# An antibody Fv against a DUF2188 domain

The Fv covered a patch of strands, loops and one end of a helix on a DUF2188 domain-containing protein from Micrococcaceae. This surface mixed aromatic and aliphatic side chains with backbone groups available for hydrogen bonding. All structures here were computed, and every verdict on binding was a prediction drawn from a modeled interface, not a measurement.

Target sequence: MASAHVVPSGSMWLVKVNSVERSRHFTQDAAWDAARDYLAANGGGELNIHGMNGAIRAKDTIYPGNDPRNTRG

Starting Fv: VH: EVQLQQSGAELVRPGASVKLSCTTSGFTFTLMLVHWVKQRPEQGLEWIGRLNASNGDIKYDPKFQGKATITVDTSSNTAYLHLSSLTSEDTAVYYCDGDVSNSPMFYWGPGTSVTVSS VL: DIVMTQSPSSLTVTTGEKVTMTCKSSQSLLGRYVDLNALTWYQQKPGQSPKLLIYWASTRDSGVPDRFTGSGSGTDFTLSISGVQAEDLAVYYCQNVNDNHATFGAGTKLELK

Predicted structure:
């Protein structure tokens, strides 16, 4: 399973997967949701969100195909 | 250095349209978010909307829907603000600002003055 | 929509005084996962474009003097200037930005006696 990281960068929140930036967002919620959607669509994995000092502040395990926004197709 | 250049002052008649430009340099344009902000004389700042230059996504404040249209020319690193059906309420300075991911700073353009007079 | 309320609308002070202005949001700006507040302060000097002062409620932008201090959390925020200088004459705006919208407060105008 992949590992996704939501990290602060200036005034924004970046979604990184395998050290590659996938998207950027103004809010934690938007970045978290984007990372969750990516993982759900790509085999699942660990979602981590980091504080300014790099420490992980929250994490979740995302399972494939469980994204509510994709259930309607 | 990141710079935003804005088009020159506009003096226009009511009912006309105007197209304002914001040209960026010193940063990769497709990594920017470009905001447009209105400031009427002696008034505060009003957010009009933004362009995400990386994917072309555009958001507007509902107050400006039907008044403002944001467009982009990526080949010239330029965002545009189109204002239609101008009235005296549109007399203002219009700023663009660039939000760049690898810097904590928002970079503001110098503003374009639009004066709507009969 | 988030409403940002600044007070007072204006302040008149003498150089060297400490000033305090407030910004209140209609909703909490504190992040769900990380304790960071999505609150930005701008300074707009007469005849100039706005300039970023503080982001995340309390982080000074590069080159901003130490006399500027942002504080607060949730819905209540404060910008303080210790030892006001003549160059601080400006209107100060708070702002919240999310992925769909940005909202400015009405501003606090700082004037010198």
């Amino acid at each position: 399973m992949a590992s996704a990281h939501v990290v602060p960068s200036g005034s924004m929140w970046l979604v990184k997967v395998n050290s590659v930036e996938r998207s950027r967002h103004f809010t934690q919620d938007a970045a978290w949701d984007a990372a969750r959607d990516y993982l759900a669509a790509n085999g699942g994995g660990e979602l981590n969100i980091h504080g300014m000092n790099g420490a992980i502040r929250a994490k979740d395990t995302i399972y494939p195909g469980n994204d509510p926004r994709n259930t309607r197709g | 250095e990141v710079q935003l250049q804005q088009s020159g002052a506009e003096l226009v008649r009511p009912g006309a349209s105007v197209k304002l430009s914001c040209t960026t340099s010193g940063f990769t344009f497709t990594l920017m978010l470009v905001h447009w902000v209105k400031q009427r004389p002696e008034q505060g700042l009003e957010w009009i909307g933004r362009l995400n230059a990386s994917n072309g996504d555009i958001k507007y404040d509902p107050k400006f829907q039907g008044k403002a249209t944001i467009t982009v020319d990526t080949s010239s690193n330029t965002a545009y603000l189109h204002l239609s059906s101008l009235t005296s309420e549109d007399t203002a300075v219009y700023y663009c600002d660039g939000d760049v991911s690898n810097s904590p700073m928002f970079y503001w353009g110098p503003g374009t003055s639009v004066t709507v007079s009969s | 929509d988030i409403v940002m309320t600044q007070s007072p609308s204006s302040l008149t002070v003498t150089t060297g005084e400490k000033v305090t202005m407030t910004c209140k949001s209609s909703q909490s700006l504190l992040g769900r996962y990380v304790d960071l507040n999505a609150l930005t302060w701008y300074q707009q000097k007469p005849g100039q474009s706005p300039k970023l002062l503080i982001y995340w409620a309390s982080t000074r932008d590069s080159g901003v003097p130490d006399r500027f201090t942002g504080s607060g959390s949730g819905t209540d925020f404060t910008l303080s200037i210790s030892g006001v200088q003549a160059e601080d004459l400006a209107v100060y705006y708070c702002q919240n930005v999310n992925d769909n919208h940005a909202t400015f407060g009405a501003g606090t105008k700082l004037e010198l006696k």

Numbering runs sequentially along each chain, not by an antibody scheme. Binder residues are marked VH or VL, and unmarked residues belong to the target.

At the start, Phe26 lay between the two antibody chains. CDR-L1 spread over Trp13, Gln28, Asp29, Trp32 and Ile49, while CDR-L2 met the loop at Gly10 and Ser11. A script made each candidate by applying swaps to the incumbent, the best design so far.

## The light-chain footprint and its CDR-H3 border

The first candidate combined VL L36F and VL D99G. VL Leu36 had rested against Trp13 and Met52, while VL Asp99, in CDR-L3, had touched His25 and Phe26 and hydrogen-bonded to Thr27 and the Phe26–Thr27 backbone. It scored far below the starting design. No reliable pose emerged, so crowding by the ring and loss of the carboxylate's bonds remained only possible explanations.

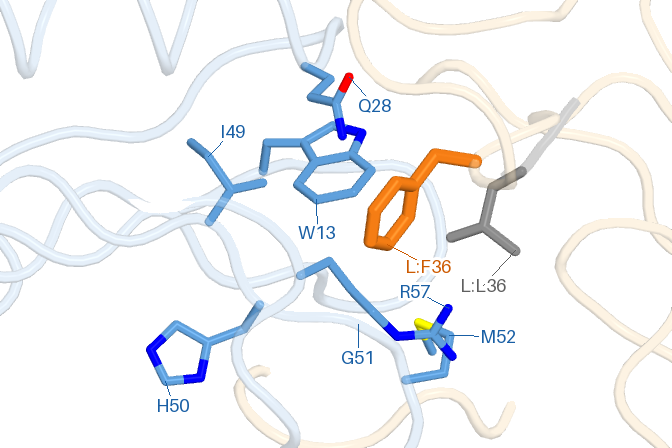
VL L36F is shown with the old side chain gray, the new one orange, and target residues including Trp13 and Met52 blue. Dashes in these pictures mark polar contacts in a single prediction; a bond that most other predictions lack is treated as absent in the text.

VL Y55T and VL W56Q changed a framework tyrosine lying against Gly10 and a CDR-L2 tryptophan that bonded to the Gly10 backbone and covered Ser11, Trp13 and Met52. Predicted affinity fell. The threonine reached Ser11, but the glutamine only grazed the target, and hydrogen bonds to Arg24 and Thr27 disappeared elsewhere. The smaller side chains probably could not replace the broad aromatic surface.

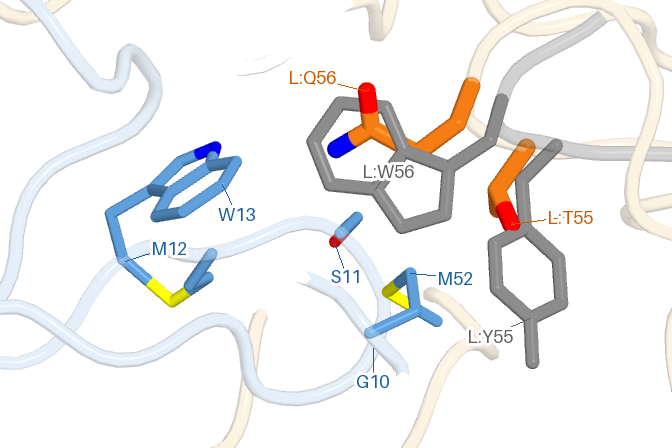
VL W56Q and VL Y55T appear beside Gly10, Ser11, Trp13 and Met52.

Next came VH D99Y with VL Y33R. VH Asp99, in CDR-H3, had bordered Phe26; VL Tyr33, in CDR-L1, had lain against Trp32, Ile49 and Ala58 and bonded to Gln28 through its own backbone. This candidate scored far below the incumbent and could not be placed with confidence, leaving no contacts to explain the drop.

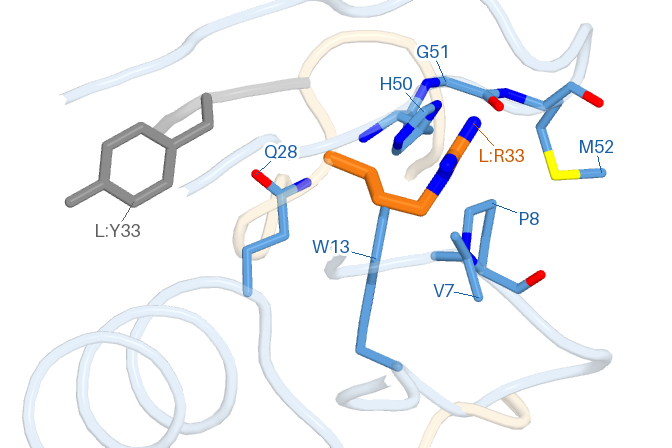
VL Y33R is overlaid on the earlier pose, with Trp13, Gln28 and Met52 among the residues drawn.

VL W56T and VL D99H replaced the tryptophan over Trp13 and Met52 and the aspartate bonded to Phe26 and Thr27. Predicted affinity fell steeply. The model found no convincing arrangement, perhaps because separate hydrogen-bonding sites had been disturbed at once.

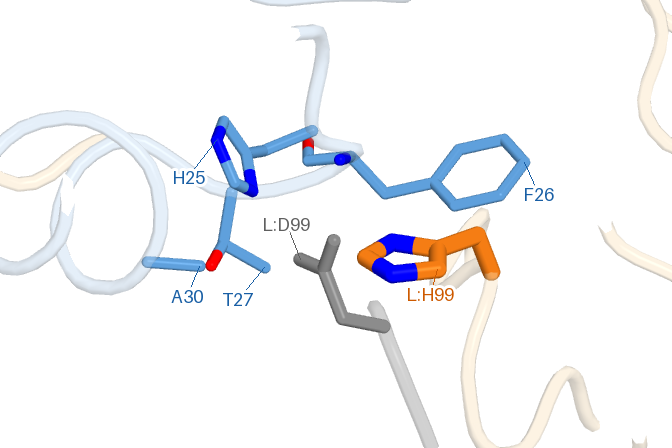
VL D99H is laid onto the earlier pose near His25, Phe26, Thr27 and Ala30.

Another candidate paired VL Y33R, at the tyrosine against Trp32 and Ile49, with VL V97I, at a CDR-L3 valine touching Phe26. It scored far below the incumbent. The isoleucine still met Phe26, and the arginine kept most of the tyrosine's contacts, losing Ala58 but adding a salt bridge to Asp29. These contacts did not explain so large a fall, although placing a charge against nonpolar side chains may have been costly.

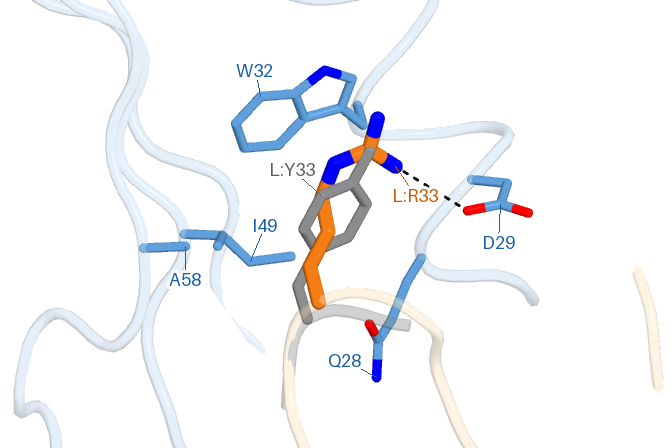
VL Y33R is shown among Gln28, Asp29, Trp32, Ile49 and Ala58.

VH S101N altered a CDR-H3 serine whose backbone bonded to Ser9, and VL D99Q altered the aspartate at Phe26 and Thr27. Together they scored below the incumbent. The asparagine leaned on Arg24 without the Ser9 bond; the glutamine touched His25 and Ala30 and held the Phe26 backbone, but released Thr27. The new packing apparently did not repay the lost hydrogen bonds.

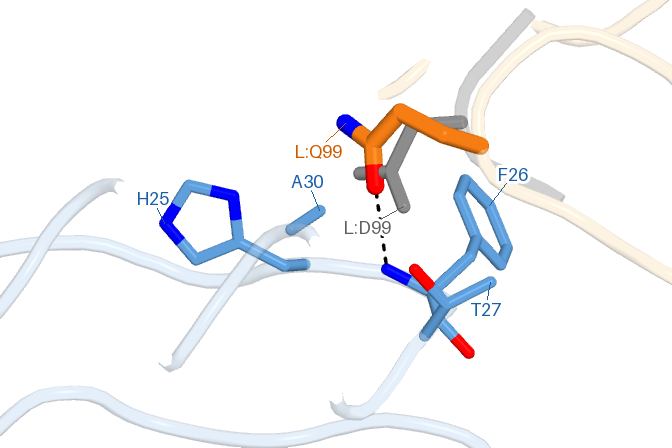
VL D99Q appears with His25, Phe26, Thr27 and Ala30.

VL Y33K and VL V34Q changed neighbors in CDR-L1 whose backbones both bonded to Gln28. The tyrosine had faced Trp32, and the valine had nestled among Trp13, Gln28, Ile49, Gly51 and Arg57. Predicted affinity fell sharply, leaving the starting design as incumbent. No dependable pose was obtained; flexible polar side chains plausibly suited this largely nonpolar patch poorly.

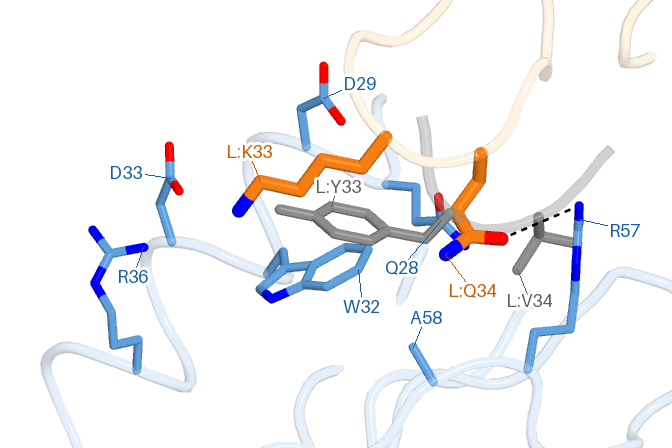
VL V34Q and VL Y33K are drawn with Gln28, Asp29, Trp32 and Arg57.

## Around Phe26 and the adjoining helix

VH L33Y, in CDR-H1, was combined with VL V97I. Both original residues had touched Phe26, and the leucine had also met Met12. Predicted affinity rose, and both swaps passed into the new incumbent. The tyrosine kept the leucine's partners while reaching Arg24 and bonding to its backbone, and the isoleucine stayed on Phe26. Among other shifts, VH Leu31 gained packing against Arg24, and VL Asp99 traded a hydrogen bond to Thr27 for one to His25. The tyrosine's reach and hydroxyl offered a plausible explanation, but neither swap was tested alone.

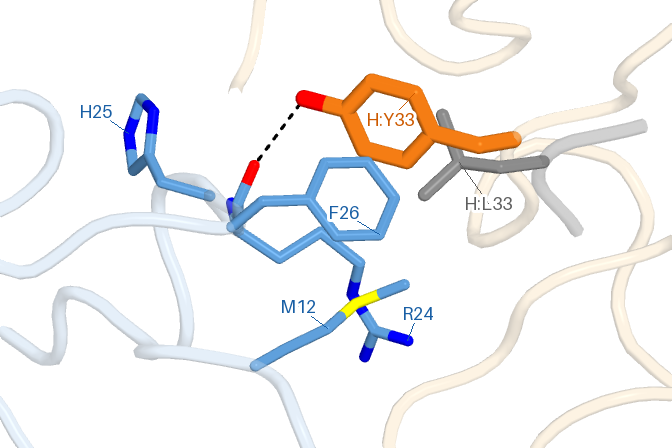
VH L33Y is shown beside Met12, Arg24, His25 and Phe26.

On that background, VH L31V changed the CDR-H1 leucine that lay against Arg24 and bonded to it through the backbone, and VL I97R changed the isoleucine at Phe26. The candidate scored far below the incumbent. The valine made no lasting contact, the arginine remained against Phe26, and VL Val34 slipped off Ile49. Either a weaker hold on Arg24 or a partly buried charge could have been responsible.

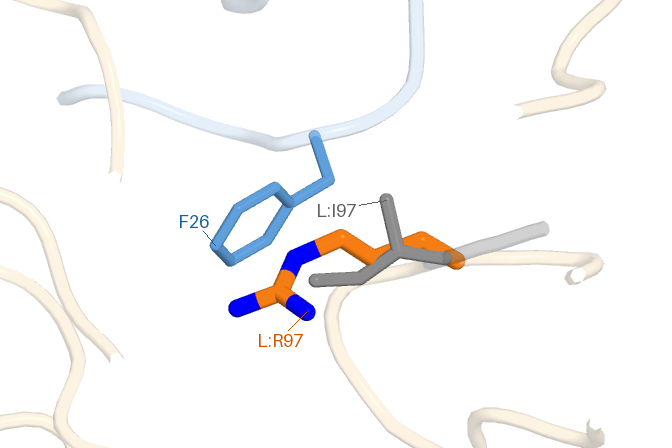
VL I97R appears next to Phe26.

VH Y33D replaced the tyrosine spanning Met12, Arg24 and Phe26, while VL G31Y replaced a CDR-L1 glycine that only brushed Gln28. A large fall in predicted affinity followed. With the pose uncertain, lost aromatic packing could not be distinguished from strain in a loop that may have needed glycine.

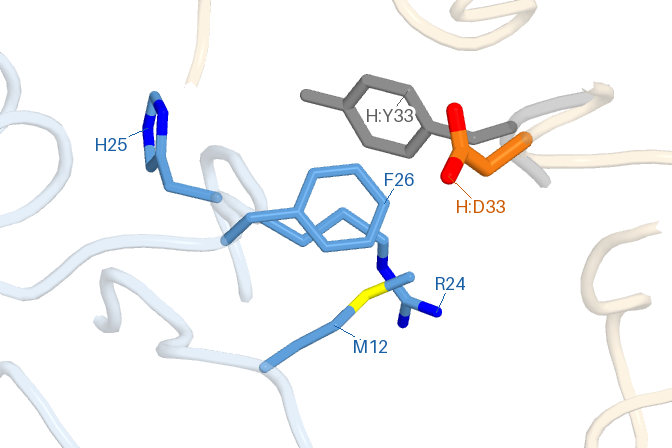
VH Y33D is overlaid on the earlier pose beside Met12, Arg24, His25 and Phe26.

The next pair was VH M105N, at a CDR-H3 methionine lying over Gly10 and Ser11, and VL Y33I, at the tyrosine facing Trp32 and Ile49. It scored below the incumbent. The isoleucine preserved those contacts and the backbone bond to Gln28, but the asparagine found no stable partner. VL Arg32 also lost its packing against Asp29, as did VL Asp99 against Ala30. Uncovering the Gly10 loop may have contributed.

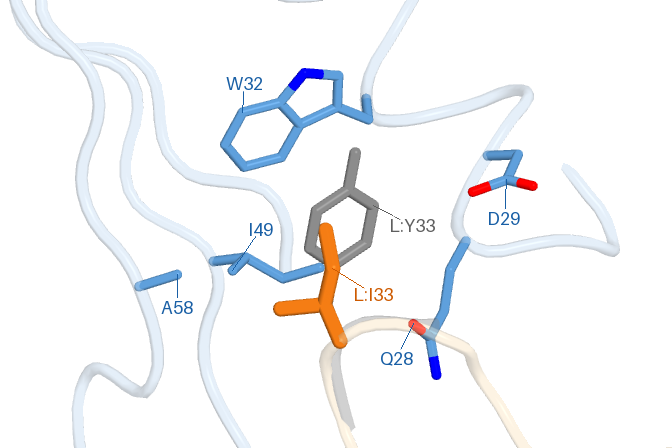
VL Y33I is drawn with Gln28, Asp29, Trp32, Ile49 and Ala58.

VH Y33L put leucine back at the position covering Met12, Arg24 and Phe26, and VL G31E changed the glycine near Gln28. Predicted affinity fell a long way, and no trustworthy pose resulted. Because the starting complex had accommodated leucine, suspicion leaned toward the glutamate, though its effect was not isolated.

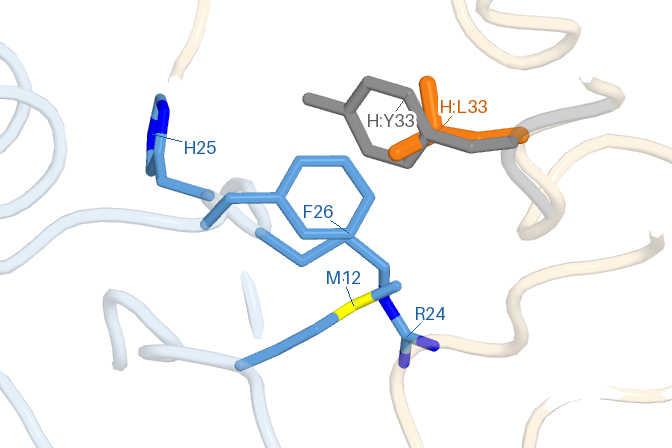
VH Y33L is laid onto the earlier pose with Met12, Arg24, His25 and Phe26.

## The rim of the interface

VH A53P changed a CDR-H2 alanine with no persistent target contact, and VH N102D changed a CDR-H3 asparagine that skimmed Ser9. This candidate scored above the incumbent and replaced it, carrying both swaps forward. Neither new residue made closer contact. Elsewhere, VH Arg50 and VL Asp99 settled against Phe26 as VH His35 and VH Asp99 left it; VL Asp99 regained its Thr27 bond, and VL Tyr55 eased away from Gly10. Direct contacts did not explain the gain, which may have reflected loop stiffening or altered charge.

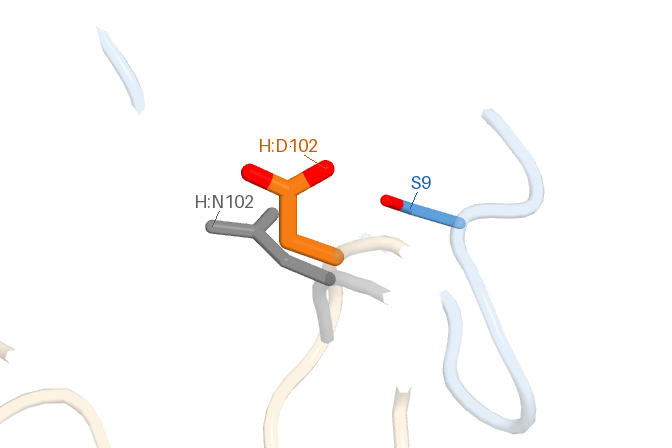
VH N102D is shown near Ser9.

VL G31Q and VL N98L followed, at the glycine beside Gln28 and a CDR-L3 asparagine that lightly touched Phe26 and Thr27. Predicted affinity fell heavily. The glutamine packed against Trp13 and Gln28, and the leucine only grazed Thr27. Meanwhile VL Val34 lost Trp13, VL Tyr33 lost its bond to Gln28, and VL Arg32 lost packing against Asp29. The added side chain may have displaced its CDR-L1 neighbors.

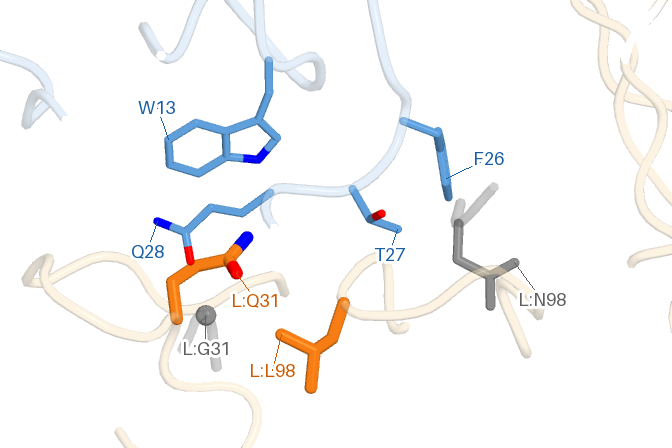
VL G31Q and VL N98L appear with Trp13, Phe26, Thr27 and Gln28.

## The target loops at Thr27 and Gly10

VH M105L and VL D99Y exchanged the methionine over Gly10 and Ser11 and the aspartate bonded to Phe26 and Thr27. The pair scored far below the incumbent. The leucine retained the methionine's contacts and VH Phe106 gained Ser11, but the tyrosine scarcely met the target. Loss of the aspartate's hydrogen bonds seemed the likelier cause.

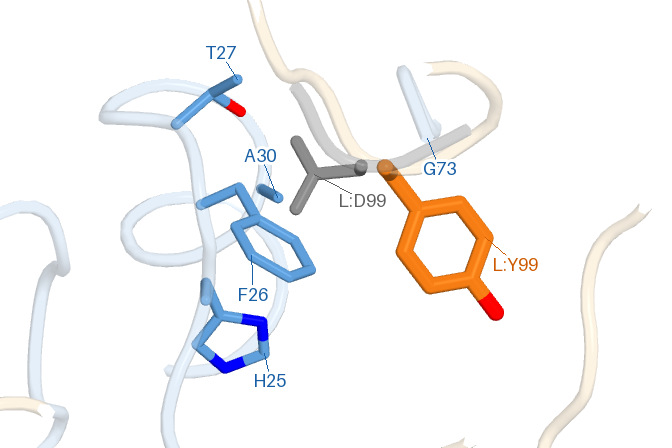
VL D99Y is drawn with His25, Phe26, Thr27 and Ala30.

VL R32E reversed the charge of a CDR-L1 arginine salt-bridged to Asp29, while VL D99M replaced the aspartate at Phe26 and Thr27. Predicted affinity fell greatly, and the model could not settle on a pose. Repulsion from Asp29 and missing hydrogen bonds were both reasonable suspects.

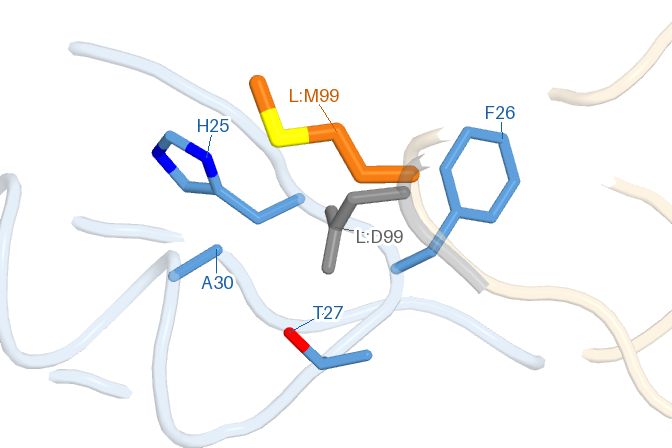
VL D99M is overlaid on the earlier pose near His25, Phe26, Thr27 and Ala30.

VL Y55R changed a tyrosine now only brushing Gly10, and VL W56F changed the tryptophan that bonded to the Gly10 backbone and covered Ser11, Trp13 and Met52. The candidate scored far below the incumbent. The arginine made only glancing contact. The phenylalanine lay against Pro8, Trp13 and Met52 without the Gly10 bond, and VL Asp99 lost a bond to Thr27. This suggested that the indole NH mattered as well as the aromatic surface, although the arginine may have shared the blame.

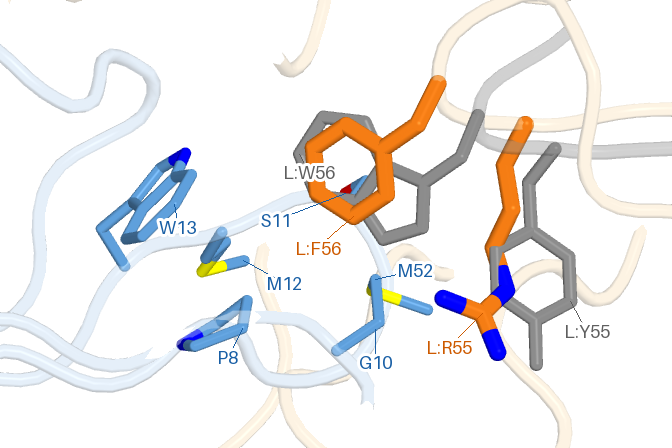
VL W56F and VL Y55R appear with Pro8, Gly10, Ser11, Trp13 and Met52.

## The whole interface

The best design carried VH L33Y, VH A53P, VH N102D and VL V97I. Its predicted affinity stood far above that of the starting Fv, and its interface was modeled with confidence.

Final Fv: VH: EVQLQQSGAELVRPGASVKLSCTTSGFTFTLMYVHWVKQRPEQGLEWIGRLNPSNGDIKYDPKFQGKATITVDTSSNTAYLHLSSLTSEDTAVYYCDGDVSDSPMFYWGPGTSVTVSS VL: DIVMTQSPSSLTVTTGEKVTMTCKSSQSLLGRYVDLNALTWYQQKPGQSPKLLIYWASTRDSGVPDRFTGSGSGTDFTLSISGVQAEDLAVYYCQNINDNHATFGAGTKLELK

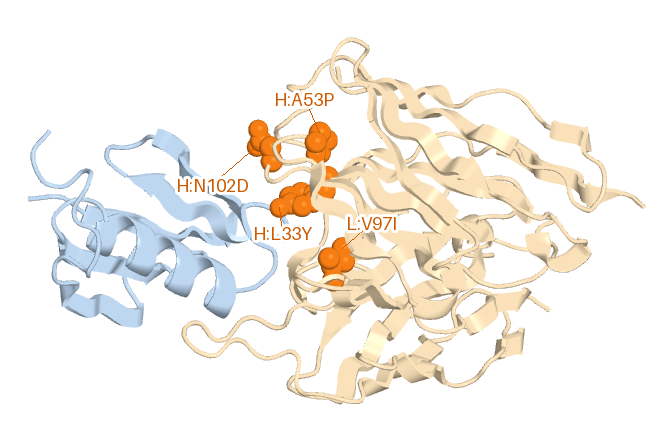
The final complex is shown with the target pale blue, the binder pale orange, and side chains that differ from the start as orange spheres.

Because swaps came in pairs, preferences at single positions remained inferences. The predictions favored enclosing Phe26 with a tyrosine at VH 33, which also reached Met12 and Arg24, and a branched nonpolar residue at VL 97. They favored keeping VH Leu31 against Arg24 and a nonpolar side chain at VH 105 over Gly10 and Ser11. The patch formed by Trp13, Trp32, Ile49 and Met52 was best served by an aromatic residue at VL 33 and aliphatic ones at VL 34 and VL 36.

The favored polar anchors were VL Trp56 on the Gly10 backbone, VL Arg32 opposite Asp29, and the short carboxylate of VL Asp99 at Phe26 and Thr27. The predictions argued against replacing those anchors, adding a side chain at VL Gly31, or putting positive charge at VL 33 or VL 97, where the target presented aromatic and aliphatic surface.